# Mutations in a minibinder against a Sesamum disease resistance protein

Target, a Sesamum disease resistance protein or one domain of it: MEKSPLPALASLPNLAELQLVDCYIGEELIFEAYSFKKLKNLVIEEFSQLHTIVIQGGAMPELKEMSLGKCPELRMFPRGIHNLAKVEKLSVYDMGKEFVARIRRNGEDQVMVGRIPVVHFQ

Starting binder, 78 residues: QRRRRRRFRRLLRRYPNVSPEDLQAILEALEIASENTGRDVDVEDIPLPDLGPGEPYGRIIFAPEEEIRRRRRRRRRQ

The two are predicted to dock like this:
């Protein structure tokens, strides 16, 4: 079980944008309840082993934009993405065709995506 | 421990307006990321355009050192 850098960063009171690039080799990334209270923009890029993202209730309450890219083992939307009450844009780029195909096949993922005003797939 | 103190002093010099407490949190995250990857992970703080005065770290980018150098090189060309 790989230790996550997120709990240490969750205490930063003025963090508005976080980009994590090729800096985590774990399979699961958890955004704990009520963490990252002022975060508005999140980028997760190039996490080679990541296959699950979990967003607990109250996490990132001000998040407006989320970007996920170059995560080859990620095959579904984050669990609990509905907890992101203010997300206006979700960008997904350089993901495998299976990620896009799975979202289109999975009705639950389609419902979650439909609640976000702008969703880009590249 | 000696490496941690050196890195902390470097962060204090780079970000003199960030509290020592917040810099310790940034340092802890960098150490965790570096241990996980076996690489030298570093931080780059790029002020967001719409942040008001007194926001010493509105944006944090964690990436391997070579990726940060690549990003800096791209910025110089623009």
């Amino acid at each position: 079980m790989e230790k996550s850098p997120l709990p240490a960063l969750a205490s930063l009171p003025n963090l508005a944008e976080l980009q994590l690039v090729d800096c985590y080799i774990g399979e699961e990334l958890i955004f704990e309840a009520y963490s990252f209270k002022k975060l508005k923009n999140l980028v997760i890029e190039e996490f080679s082993q990541l296959h699950t993202i979990v967003i607990q209730g109250g996490a990132m309450p001000e998040l407006k934009e989320m970007s996920l890219g170059k995560c080859p083992e990620l095959r579904m939307f984050p669990r609990g993405i509905h907890n992101l009450a203010k997300v206006e844009k979700l960008s997904v780029y350089d993901m495998g065709k299976e990620f896009v195909a799975r979202i289109r096949r999975n009705g639950e993922d389609q419902v979650m995506v439909g609640r976000i005003p702008v969703v880009h797939f590249q | 421990q000696r490496r941690r103190r050196r890195r902390f002093r470097r962060l204090l010099r780079r970000y003199p307006n960030v509290s020592p407490e917040d810099l310790q949190a940034i340092l802890e995250a960098l150490e965790i990321a570096s241990e996980n990857t076996g690489r030298d992970v570093d931080v780059e703080d790029i002020p967001l355009p719409d942040l008001g005065p007194g926001e010493p770290y509105g944006r944090i980018i964690f990436a391997p050192e070579e990726e940060i150098r690549r990003r800096r090189r791209r910025r110089r060309r623009q």

The site comprised a short target helix (P5, A8, L9), a strand (E17 to V21) and the adjoining loops. The binder's second helix lay against the target helix, and its second strand paired with the target strand. All structures and binding effects described here were computed, not measured in a laboratory.

Mutated residues belong to the binder, and each step started from, and was compared with, the best design so far.

## Step 1: A25→G and I32→V

In the second helix, A25 grazed target A8, L9, S11 and L12, while I32 rested against target K3 and P5. The variant scored about level with the start, which was retained. G25 still grazed the target and V32 added target S4, so this trimming appeared tolerable.

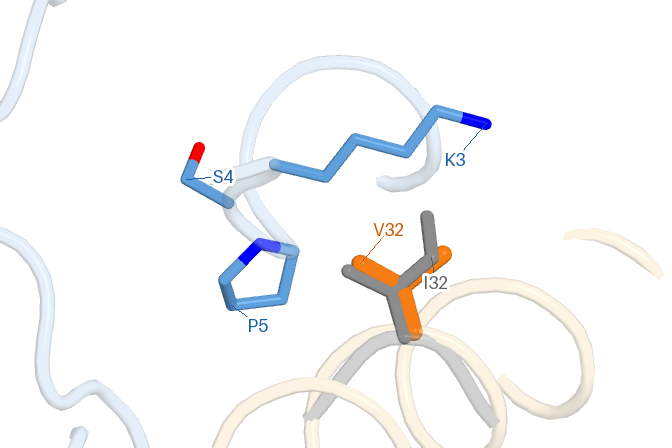
I32→V beside target K3, S4 and P5, with the old side chain gray, the new one orange and target residues blue. Only one of the repeated predictions is pictured each time, with dashes for its possible hydrogen bonds; the discussion ignores those that don't recur across predictions.

## Step 2: R59→K and A63→F

Strand residue R59 formed a salt bridge with target E17, and loop residue A63 touched target V21. The pair was predicted to bind worse. Both contacts survived, although binder R71 lost its hydrogen bond to target Q19; neither mutation could be singled out.

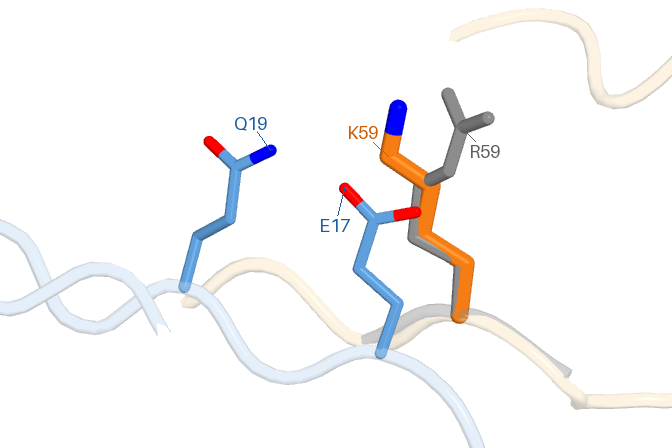
R59→K with target E17 and Q19.

## Step 3: A29→L

A29, in the second helix, sat against target L9. Leucine scored far below alanine, and the complex could not be modelled reliably. The branched side chain probably lacked room between the helices.

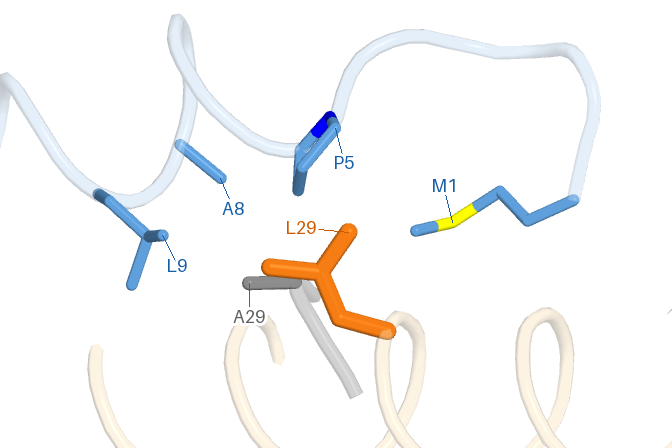
A29→L with target M1, P5, A8 and L9.

## Step 4: A29→K

Lysine replaced the same alanine facing target L9. This was expected to reduce affinity sharply. The binder shifted: K29 reached target S11 and L12, while binder E28 and I32 lost their contacts with target A8, K3 and P5. A long, charged side chain apparently could not occupy alanine's place.

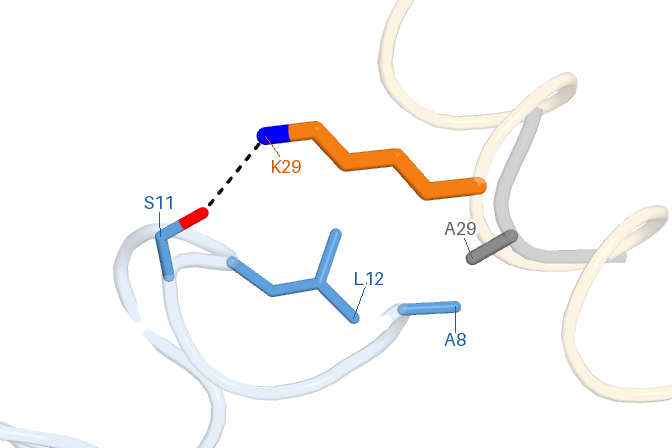
A29→K with target A8, S11 and L12, the old binder superimposed on the new pose.

## Step 5: A25→V and I32→D

A25 lay lightly against the target helix, and I32 covered target K3 and P5. The variant was far inferior by the score. V25 pressed against target A8 and L12, while D32 formed a salt bridge with target K3 but left P5. Added bulk, lost hydrophobic cover or both may have been responsible.

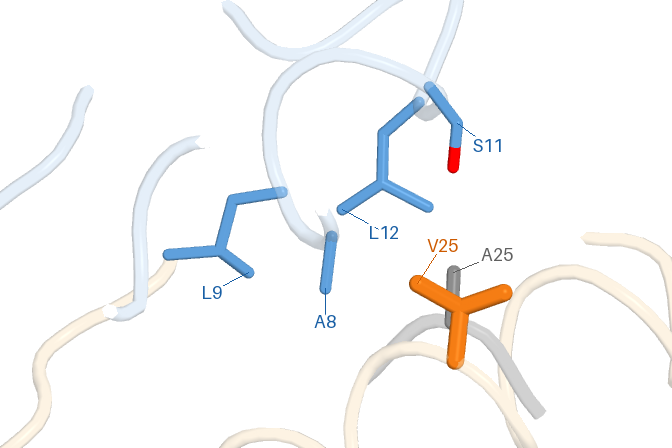
A25→V with target A8, L9, S11 and L12.

## Step 6: R59→L

Leucine replaced the arginine paired with target E17. The variant was predicted to bind better and became the best design so far. L59 contacted target L15 and made backbone hydrogen bonds with target E17 and Q19, roles previously held by binder I60, while binder G58 lost its backbone pairing. The strand had apparently slipped by one residue, turning leucine toward a hydrophobic patch. In the helix, binder A33 gained target P5, and N36 gained target Y24 and the I25 backbone.

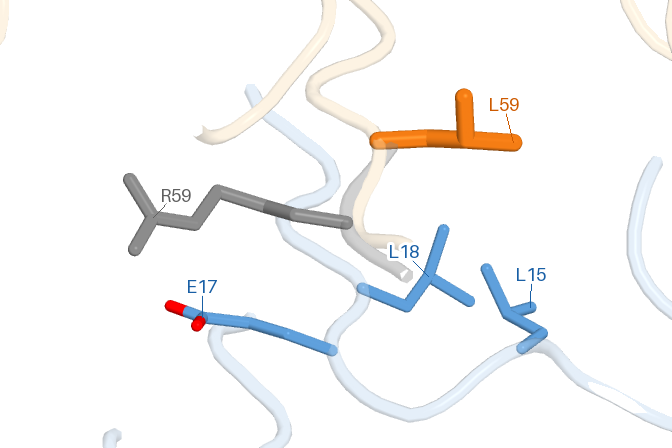
R59→L with target L15, E17 and L18.

## Step 7: L59→K

L59 lay against target L15 and paired with the target strand. Lysine scored far below it. K59 formed a salt bridge with target E17, binder G58 and I60 resumed earlier contacts, and binder I46 lost target E17 and Q19. The charge seemed to restore the original strand alignment.

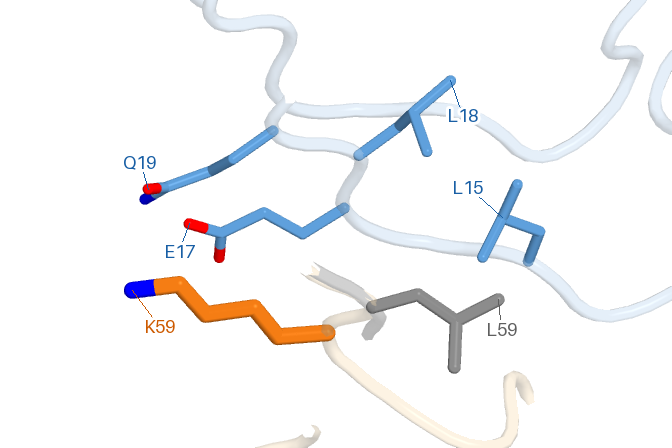
L59→K with target L15, E17, L18 and Q19.

## Step 8: R71→F

R71, in the third helix, no longer had a persistent target contact. Phenylalanine left predicted binding essentially unchanged and was not kept. It found no steady partner either.

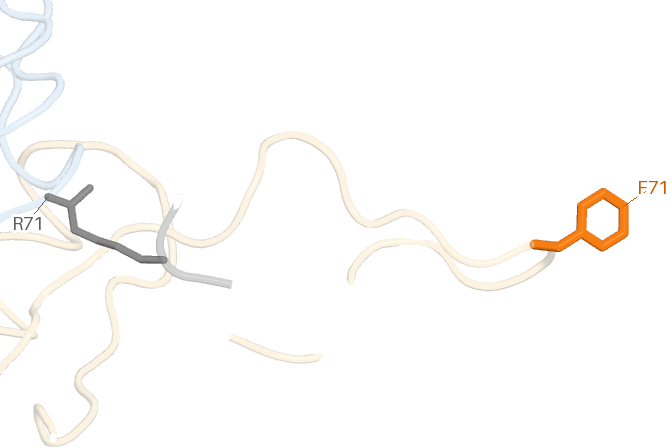
R71→F, with the old binder superimposed on the new pose and no target residue near enough to draw.

## Step 9: A33→L and N36→W

In the second helix, A33 touched target P5, while N36 touched target Y24 and hydrogen-bonded to the target I25 backbone. The pair scored about the same and was not adopted. L33 added target C23 and Y24, and W36 spread across target E2 and Y24 to G26, bonding to the K3 backbone instead. There was evidently room here, but the broader contact brought no predicted gain.

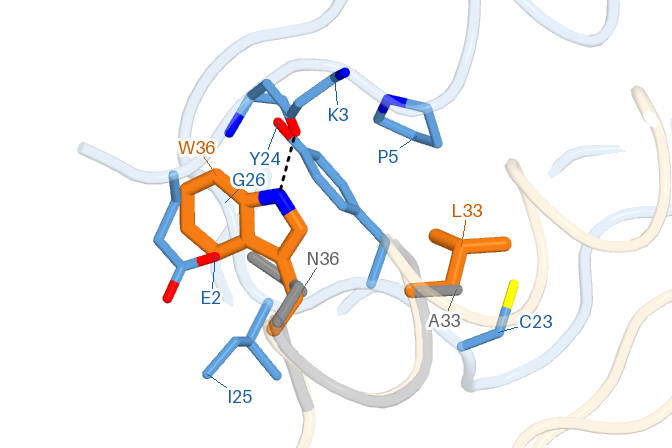
N36→W and A33→L with target E2, K3, P5 and C23 to G26.

## Step 10: A29→K and R70→S

A29 still faced target L9, whereas R70, in the third helix, had no stable contact. The variant was predicted to bind far worse, and no reliable placement emerged. Given step 4, lysine was the likelier cause.

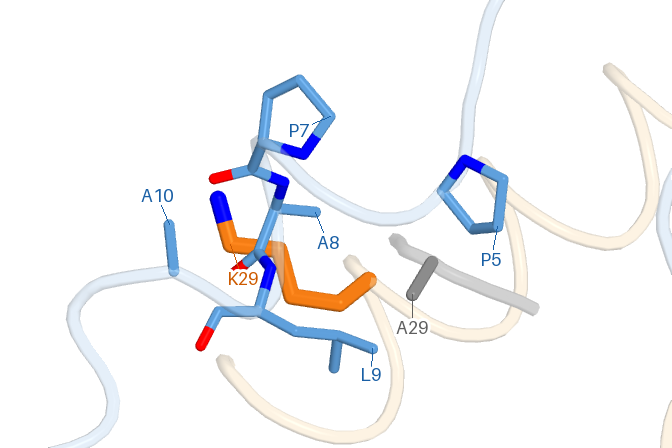
A29→K with target P5 and P7 to A10, the variant superimposed on the earlier design's pose.

## Step 11: N36→L and G58→N

N36 engaged target Y24 and the I25 backbone; strand residue G58 only brushed target L15 and E17. Together the mutations were expected to reduce affinity greatly. L36 touched target K3 and Y24 but lacked the hydrogen bond. N58 bonded to target E17, while binder I46 and I61 lost contacts, suggesting a disturbed strand. Either mutation could have contributed.

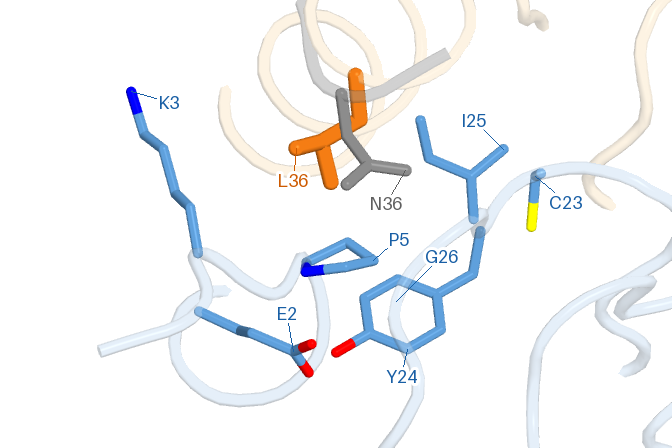
N36→L with target E2, K3, P5 and C23 to G26.

## Step 12: R70→Q

R70 had no steady partner on the target. Glutamine scored on a par with it and was not retained. Q70 likewise stayed outside the interface.

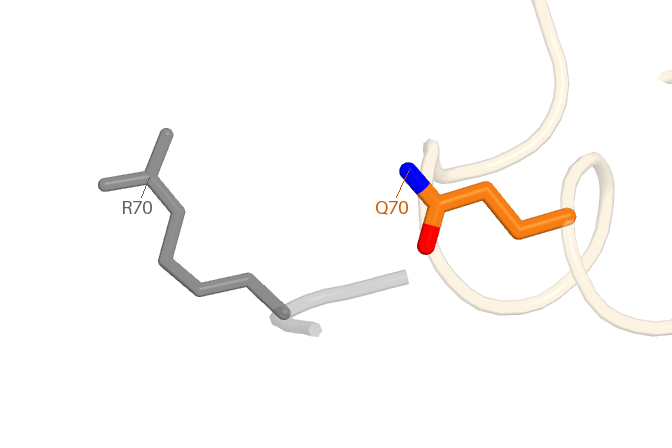
R70→Q, with the old binder superimposed on the new pose and no target residue within drawing range.

## Step 13: A33→G and R39→N

A33 touched target P5, and loop residue R39 formed a salt bridge with target D22. The variant was inferior by the score. Both interactions disappeared, leaving G33 grazing target C23. Either loss, or glycine's poor helix propensity, could explain the decline.

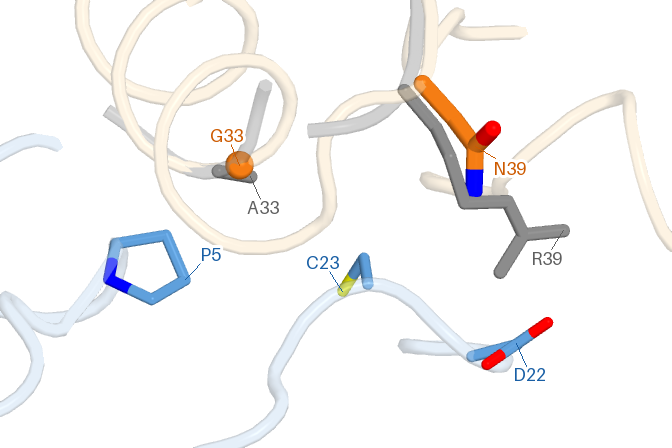
A33→G and R39→N with target P5, D22 and C23.

## Step 14: R14→E and L51→A

Neither R14, in the first helix, nor loop residue L51 contacted the target consistently. The pair was expected to enhance affinity and was carried forward. The new residues also made no steady contacts, so the interface did not explain the gain. An effect on the arginine-rich binder's charge or fold was possible.

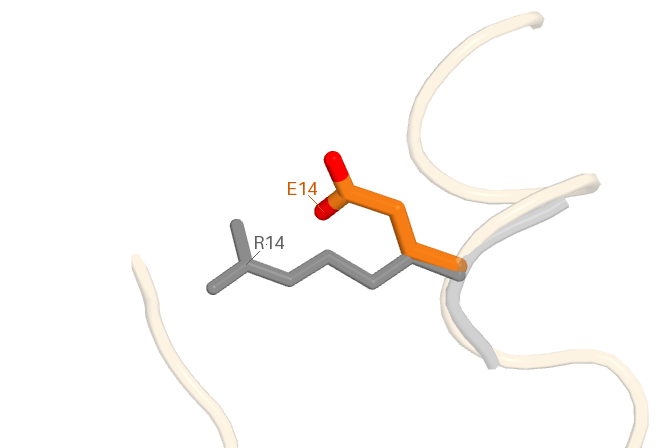
R14→E, with no target residue close enough to draw.

## Step 15: N36→E and P49→T

N36 now hydrogen-bonded to target E2 as well as the I25 backbone, and touched target Y24; loop residue P49 had no lasting contact. This variant scored below the best design so far. E36 touched only target K3, and T49 found no partner. Lost hydrogen bonds were a plausible cause, though removing proline might also have loosened the loop.

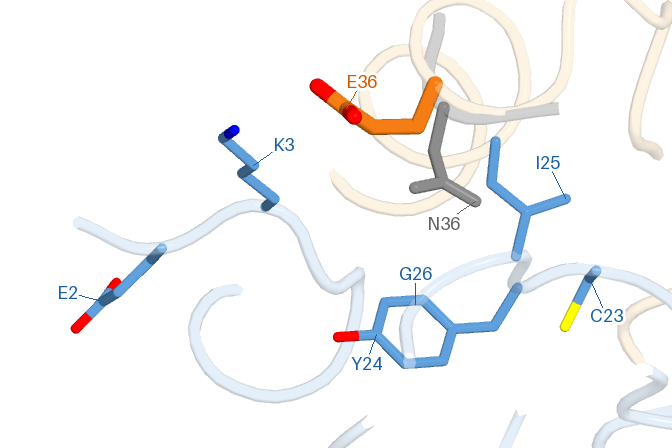
N36→E with target E2, K3 and C23 to G26.

## Step 16: R39→E and L59→E

R39 paired with target D22, and L59 lay against target L15. The double mutant was predicted to bind worse. E39 and E59 sat near the like charges of target D22 and E17, respectively, and E59 left target L15. Repulsion probably outweighed a new hydrogen bond to target Q19, but the two mutations were not separated.

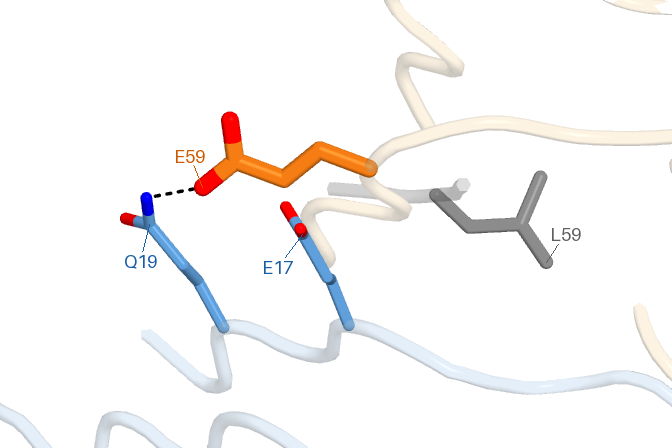
L59→E with target E17 and Q19, the old binder superimposed on the new pose.

## Step 17: L48→P and F62→I

Loop residue L48 skimmed target A16 and E17, and strand residue F62 skimmed target V21 and C23. The result was inferior by the score. P48 had no steady contact, I62 settled against target V21, and binder E66 approached target E45 and E46. That repulsion or a stiffer loop may have contributed.

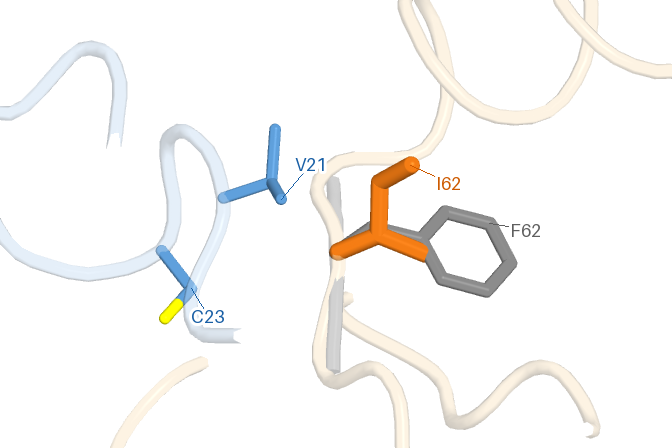
F62→I with target V21 and C23.

## Step 18: A29→W

Tryptophan replaced the alanine against target L9. Predicted binding was far worse. W29 reached target P5, A8, L9, L20 and C23, but binder A33 lost target P5, and N36 lost target Y24 and I25. The ring probably displaced the helix, again suggesting limited room.

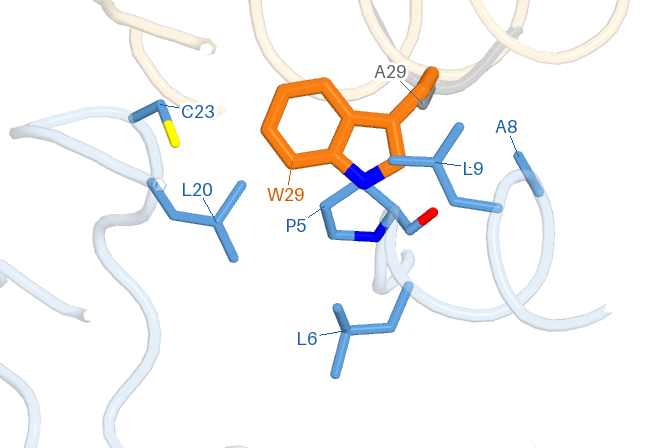
A29→W with target P5, L6, A8, L9, L20 and C23.

## Step 19: I46→L and L59→R

Loop residue I46 covered target E17 and Q19, and L59 touched target L15. The pair scored below the best design so far. L46 had no steady contact, while R59 regained its salt bridge and binder G58 its original backbone pairing. As in step 7, the strand appeared to slip back, although I46→L may have contributed.

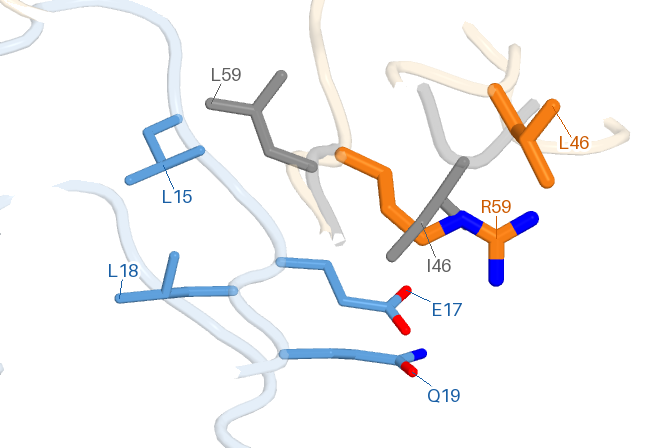
L59→R and I46→L with target L15, E17, L18 and Q19.

## The final design

The best design overall came from step 14 and carried R14→E, L51→A and R59→L. It was predicted to bind far better than the start, with a confidently modelled interface.

Final sequence: QRRRRRRFRRLLREYPNVSPEDLQAILEALEIASENTGRDVDVEDIPLPDAGPGEPYGLIIFAPEEEIRRRRRRRRRQ

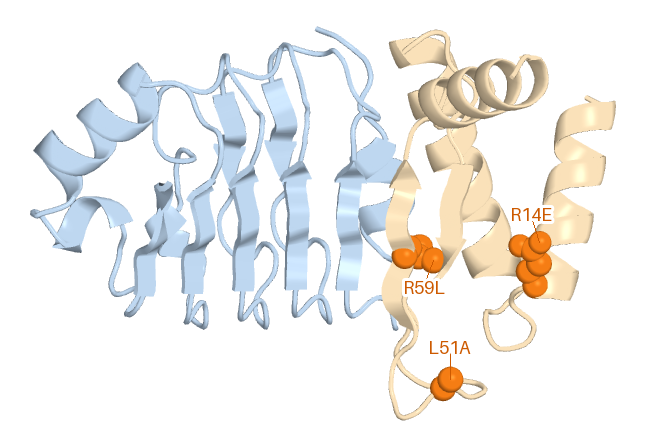
The final complex, with the target pale blue, the binder pale orange and side chains that differ from the start as orange spheres.

## What the target wants

The predictions favored a binder strand paired with the target backbone through Y57, L59, I61 and A63. Hydrophobic side chains suited it, with L59 against target L15, I61 against target L9, L20 and C23, and nearby I46 over target E17 and Q19. Leucine at 59 was preferred to charged residues, even those forming a salt bridge with target E17.

In the helix, the predictions favored a small residue at 29, where leucine, lysine and tryptophan were all strongly disfavored. Comparisons involving paired mutations more tentatively supported a small residue at 25, nonpolar side chains at 32 and 33 against target P5, a hydrogen-bond donor at 36 and arginine at 39 opposite target D22. They also argued against acidic residues beside target E17 and D22. Extra contacts alone did not improve predicted binding, least of all when they displaced the helix.